Side-chain swaps in a minibinder against UPF0335 protein FG93_01368

A helical tyrosine, flanked by lysines on neighboring turns, marked the site on the target, UPF0335 protein FG93_01368. Around it ran a mostly helical surface of mixed aliphatic and charged residues, faced by a 72-residue binder with two helices.

Target sequence: MDDPVQGDQLKSIVQRIERLEEEKKTIADDIKEVYAEAKGNGYDVKVLRKVVALRKRDLNERQEEEAILELYLQAVGESA

Starting binder: SNESDYDEEMVREIDQALASLSQETAEFLEELARMAEAGASSEALEAAADKFIRDNRKEAKEAMMDIVAPDD

Backbone model:
């Protein structure tokens, strides 16, 4: 880094992007764990995906994308 | 039967989406370096980063929702 002010800016940008990469991986891992737990508890994953899809359509009229993920986690987490 | 295929297919789709999104990140970091070497202003670098982060986060959410709740 030959320019310390620009170097600091670039480091800050990279750190924000690294946090985004971690956020994406965490969401993906959470989804995998929820579906794996549902399968381990005897749920039919194909039916569960259909339930989530039906609820997504209802929520898209009223809510942001994050609310759909929350409902999905509730449907599986409460069956434990 | 078909239920087992859905489990493996969904995990594969998630991993493929993450890999594609991570490749976009790598390409953006290269572009950011090129912009800095070309003398891009502090404001241009920040605007490009803000746009990339916003777009990549949205794309990731849309890709995950399409995988867990496909409209097809």
């Amino acid at each position: 880094m030959d320019d310390p002010v620009q170097g600091d800016q670039l480091k800050s940008i990279v750190q924000r992007i690294e946090r985004l990469e971690e956020e994406k991986k965490t969401i993906a891992d959470d989804i995998k764990e929820v579906y794996a737990e549902a399968k381990g508890n005897g749920y039919d994953v194909k039916v569960l995906r259909k339930v989530v899809a039906l609820r997504k359509r209802d929520l898209n009229e009223r809510q942001e994308e994050e609310a759909i993920l929350e409902l999905y986690l509730q449907a599986v987490g409460e069956s434990a | 039967s078909n239920e087992s295929d859905y489990d493996e297919e969904m995990v594969r789709e998630i991993d493929q989406a993450l890999a594609s999104l991570s490749q976009e990140t790598a390409e953006f970091l290269e572009e950011l370096a090129r912009m800095a070497e070309a003398g891009a202003s502090s404001e241009a670098l920040e605007a490009a980063a803000d746009k990339f982060i916003r777009d990549n986060r949205k794309e990731a959410k849309e890709a995950m929702m399409d995988i867990v709740a496909p409209d097809d």

Each design added swaps to the incumbent, the best binder so far, and was compared with it. All structures and binding outcomes came from computation rather than experiment.

Design 1. F28Y+F52M changed two phenylalanines, one on each binder helix, that rested on target I17. The variant was predicted to bind less tightly than the incumbent. Neither replacement kept a steady contact, and binder L32 lost target L10 and I13, although binder L29 reached I17. The phenylalanines probably fitted this hydrophobic patch better, and both stayed.

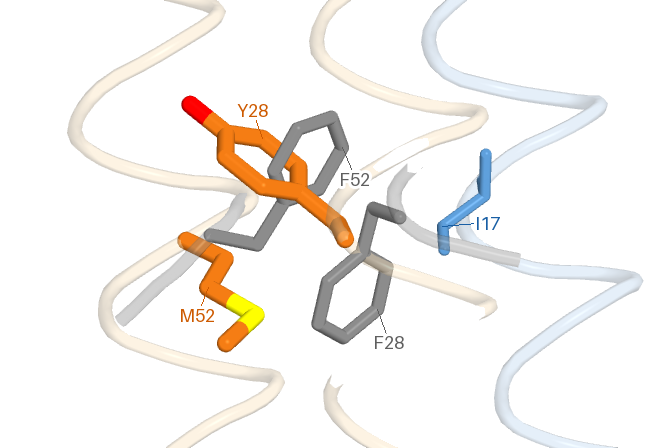
F28Y+F52M beside target I17, with old side chains gray, new ones orange and target residues blue. These views use one predicted model apiece and draw its polar contacts as dashes; some don't hold up in repeat predictions, and the text doesn't count them.

Design 2. E3N+D7Y+A60H replaced a glutamate near target D44, an aspartate salt-bridged to target K39 and an alanine against target K24. Carrying these swaps, the binder improved in predicted binding and became the incumbent. N3 hydrogen-bonded to the target backbone at Y43 and V45. Y7 did likewise at K32 and lay against target Y35, A36 and K39, while H60 bonded to the target backbone at K24 and reached I27. Less repulsion and fuller packing may both have helped, but no swap was tested alone.

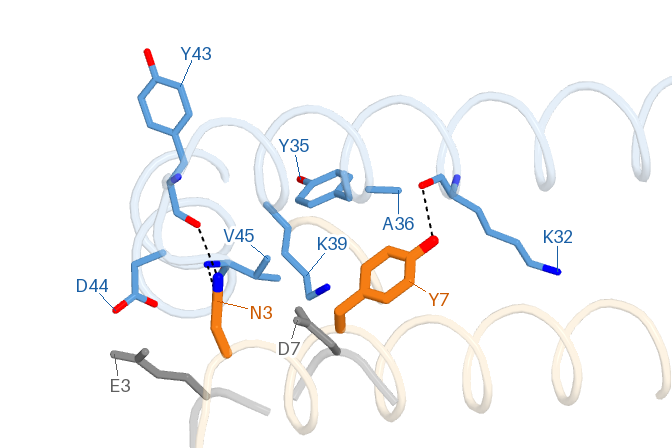
D7Y+E3N with target K32, Y35, A36, K39, Y43, D44 and V45.

Design 3. I14Y+E46R altered an isoleucine against target A28 and K32, and a glutamate bonded to target Q9 and R16. This binder fell far short of the incumbent in computed binding. It could not be placed reliably, so its contacts were unknown. Tyrosine may have crowded the closely apposed helices, and arginine may have repelled target R16.

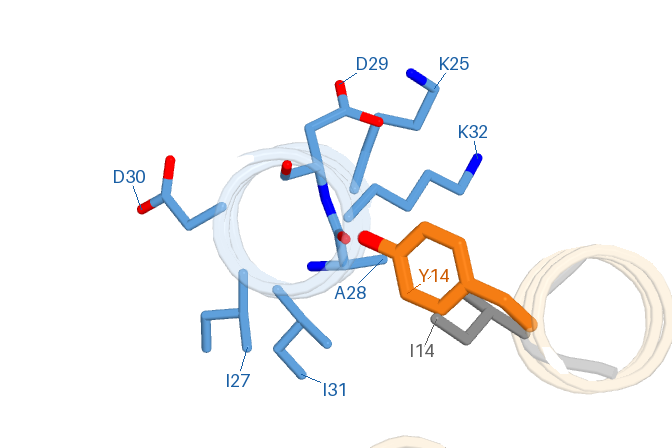
I14Y laid onto the earlier design's pose, near target A28, I31 and K32.

Design 4. Y6D+P70S changed a first-helix tyrosine hydrogen-bonded to target K46 and a loop proline that grazed target R49 and A53. In simulations, the variant was predicted to bind more favorably than the incumbent, which it replaced. D6 still lay against target K46 but sat near the like-charged D44, while S70 only brushed target R49 and K50. An acid might suit this largely basic stretch, but the contacts did not explain the gain.

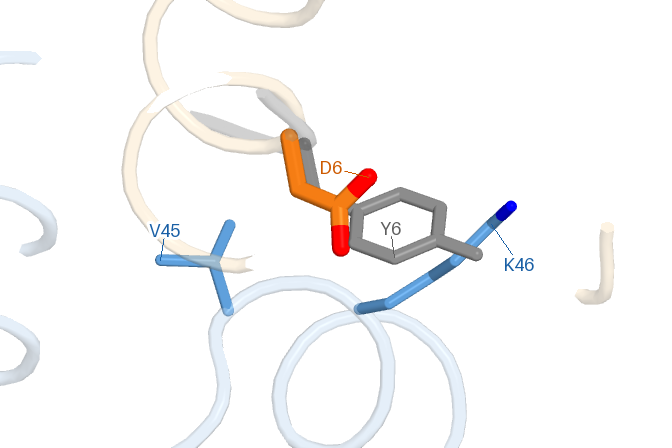
Y6D with target V45 and K46.

Design 5. D6Y+Y7D+S70G restored two starting residues and trimmed the loop serine. Binder D6 had touched target K46, Y7 had spanned target Y35, A36, K39 and V45, and S70 had made little contact. The swaps were expected to weaken the complex greatly. D7 held no steady contact, Y6 met target V45, and binder N3 lost its bond to target Y43. Emptying the patch under Y7 was a plausible cause, though the other swaps could have contributed.

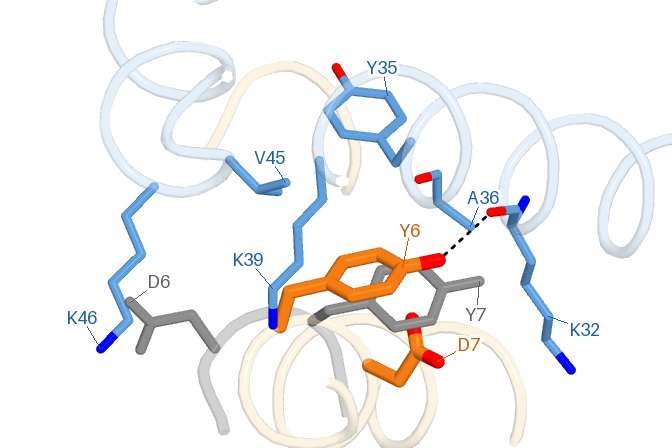
Y7D+D6Y with target K32, Y35, A36, K39, V45 and K46.

Design 6. N56Q+S70H lengthened a second-helix asparagine that touched target L20 and hydrogen-bonded to K24, and replaced the serine near target R49. The variant was predicted to bind about as well as the incumbent, which stayed. Q56 preserved the amide and its interactions, probably explaining the tie. H70 settled against target R49 without evident benefit.

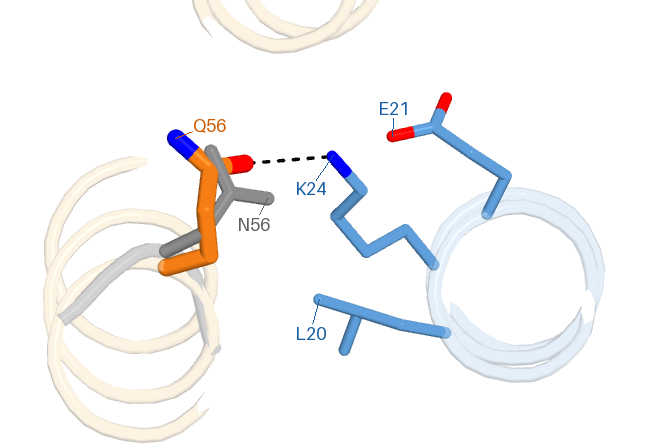
N56Q with target L20, E21 and K24.

Design 7. D50S+R57K changed second-helix residues salt-bridged to target R16 and E23, respectively. With these swaps, the binder was essentially unchanged in modelled binding. S50 hydrogen-bonded to target R16 and K57 still leaned on target L20, but both bridges disappeared. They may have been worth little, as is common where water competes for charged groups.

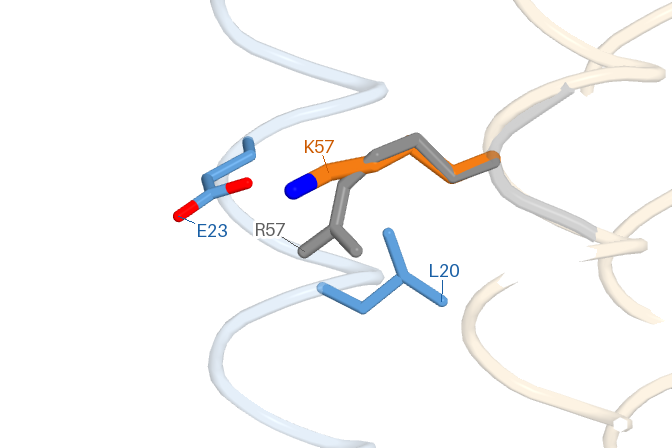
R57K with target L20 and E23.

Design 8. Y7T+I53F replaced the tyrosine covering the patch around target Y35 and an isoleucine against target R16, I17 and L20. This binder heavily underperformed the incumbent in predicted binding. F53 kept the same partners, whereas T7 touched only target K39. Threonine was probably too short to fill the patch, although strain from the bulkier F53 could not be excluded.

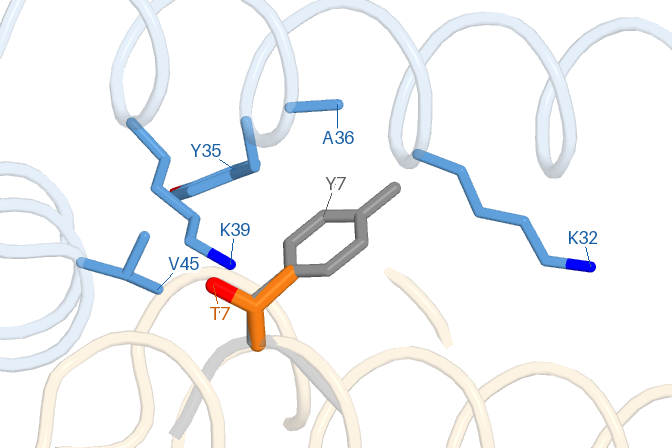
Y7T with target K32, Y35, A36, K39 and V45.

Design 9. M10L+A40S+H60F changed a methionine against target Y35 and R49, a loop alanine skimming target Q6, and the histidine on target K24 and I27. In simulations, the variant was computed to bind about as favorably as the incumbent. All three replacements kept those neighbors, though F60 lacked histidine's hydrogen bond. That bond was perhaps dispensable, or offset by new packing between binder I14 and target I31.

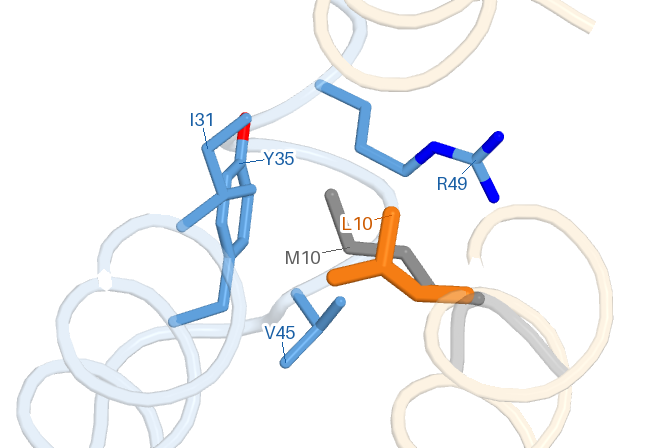
M10L with target I31, Y35, V45 and R49.

Design 10. S4E+R57K replaced a first-helix serine that scarcely reached target K39 and the arginine paired with target E23. The swaps were expected to leave the complex about as stable as the incumbent's. E4 gained a salt bridge to target K39, while K57 lost the one to E23. The effects may have cancelled, or both may have been small.

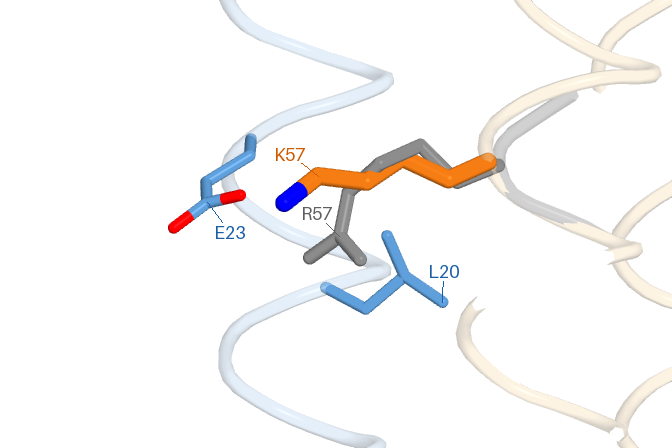
R57K beside target L20 and E23.

Design 11. Y7M+D71Q exchanged the tyrosine over the target's Y35 patch and a loop aspartate at the fringe of target K50 and A53. The variant was predicted to bind roughly as tightly as the incumbent. M7 lost the backbone hydrogen bond but covered target K32, Y35, A36, K39 and V45. Q71 touched target A53 and hydrogen-bonded to target R57. A long nonpolar side chain apparently could stand in for the ring, though Q71 may have compensated.

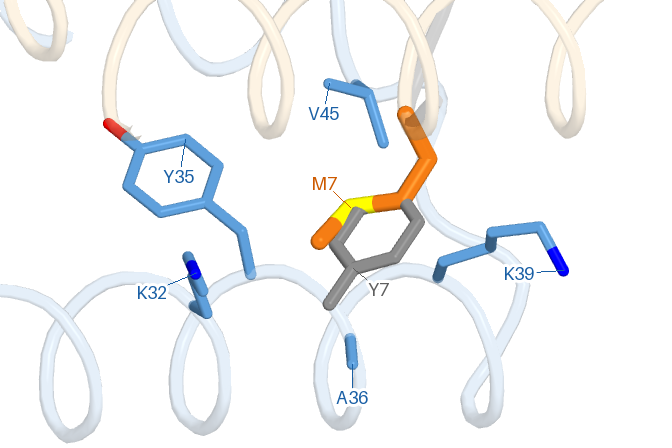
Y7M with target K32, Y35, A36, K39 and V45.

Design 12. R57K+S70H revisited the arginine on target L20 and E23 and the serine near target R49 and K50. Carrying both swaps, the binder was about level with the incumbent in computed binding. K57 again retained only target L20, and H70 rested on target R49. As before, neither the lost bridge nor the added loop contact seemed to count for much.

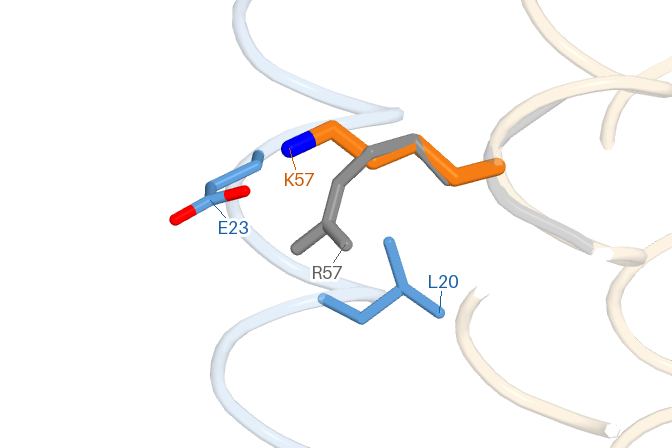
R57K near target L20 and E23.

Design 13. M10L+H60F changed the methionine on target Y35 and R49 and the histidine on target K24 and I27, this time leaving binder A40 alone. This binder approximately matched the incumbent in predicted binding. Contacts shifted as in design 9, suggesting that A40S had contributed little there.

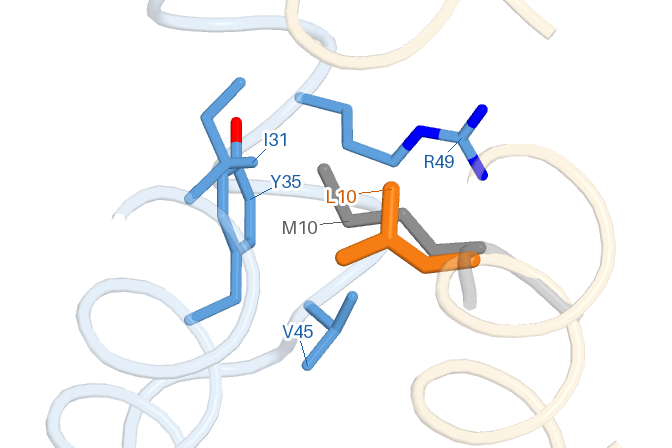
M10L beside target I31, Y35, V45 and R49.

Design 14. L45Y+H60N replaced a second-helix leucine against target Q6 and Q9 and the histidine bonded to target K24. In simulations, the variant was predicted to bind about as favorably as the incumbent. Y45 moved onto target V5 and I13, while N60 touched only target K24, without the hydrogen bond. Fresh packing, including binder L18 on target K25, may have balanced the losses.

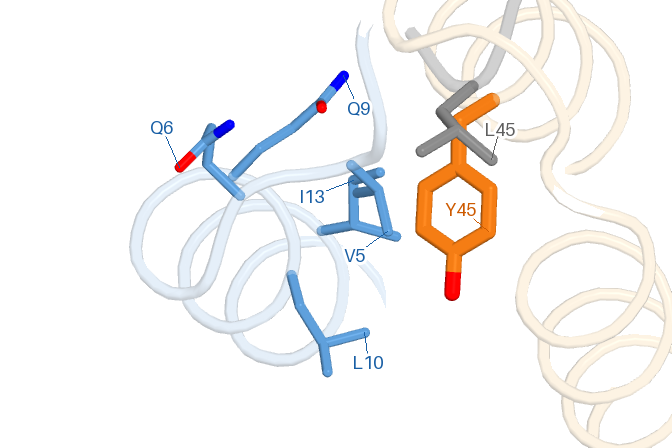
L45Y with target V5, Q6, Q9, L10 and I13.

Design 15. S4E+M10L+V68A altered the serine near target K39, the methionine on target Y35 and R49, and a second-helix valine against target I31 and Y35. The swaps were expected to leave the complex's stability largely unchanged. E4 bridged to target K39 and L10 kept methionine's partners. A68 lost valine's packing, but its backbone still bonded to target Y35. Binder I14 reached target I31, perhaps making up for the smaller side chain.

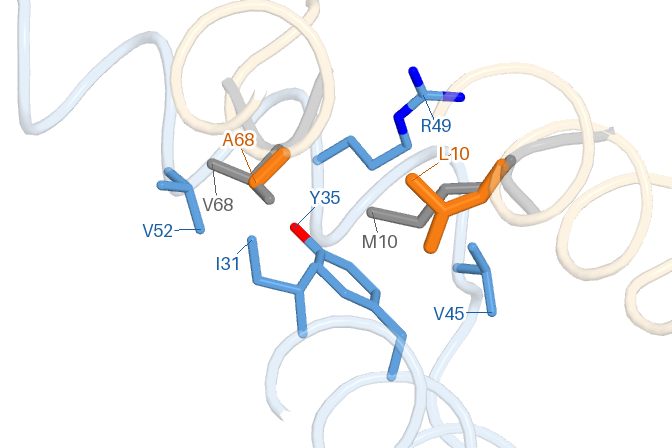
V68A+M10L with target I31, Y35, V45, R49 and V52.

Design 16. A36V+A40Q enlarged a first-helix alanine against target L10 and the loop alanine near target Q6. The variant was predicted to bind about as well as the incumbent. V36 kept its partner and Q40 found no steady one, while binder L32 and L45 lost target I13 and Q6, respectively. This end of the interface seemed to tolerate modest rearrangement.

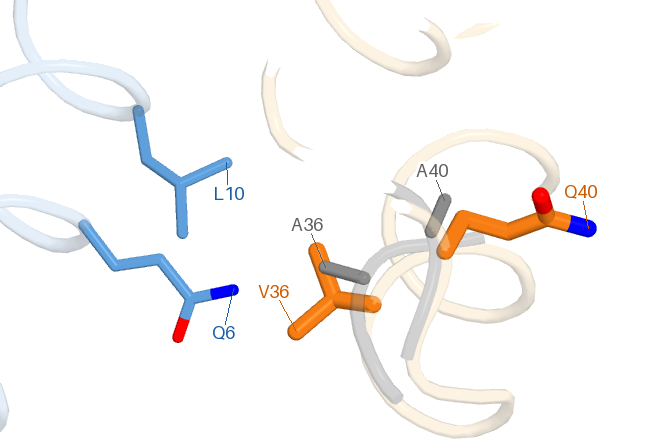
A36V+A40Q with target Q6 and L10.

The best binder overall was design 4, which carried E3N+Y6D+D7Y+A60H+P70S; no later swap was kept. It was predicted to bind far better than the starting binder, and its interface was modelled with confidence.

Final binder: SNNSDDYEEMVREIDQALASLSQETAEFLEELARMAEAGASSEALEAAADKFIRDNRKEHKEAMMDIVASDD

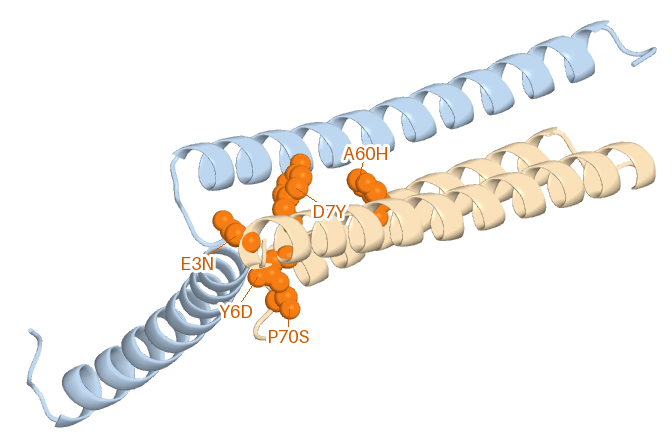
The whole final complex, with the target pale blue, the binder pale orange and side chains that differ from the start as orange spheres.

The predictions favored a large, mostly nonpolar side chain at binder position 7, tyrosine or perhaps methionine, covering target Y35, A36, K39 and V45. They also favored the combinations that placed a neutral hydrogen-bonding residue at binder position 3, near target D44, and aspartate at position 6, beside target K46. Along the helices, the preferred binder kept I14 against target A28 and K32, and hydrophobic F28, F52 and I53 around target I17, with binder E46 paired to target R16.

Binder position 10 accepted methionine or leucine, position 57 arginine or lysine, and position 60 histidine, phenylalanine or asparagine, while added loop contacts brought no clear predicted gain. Because swaps came in groups, the cautions were provisional: the predictions disfavored short polar residues at binder position 7, a bulky ring at 14 together with a positive charge at 46, and replacing both phenylalanines over target I17.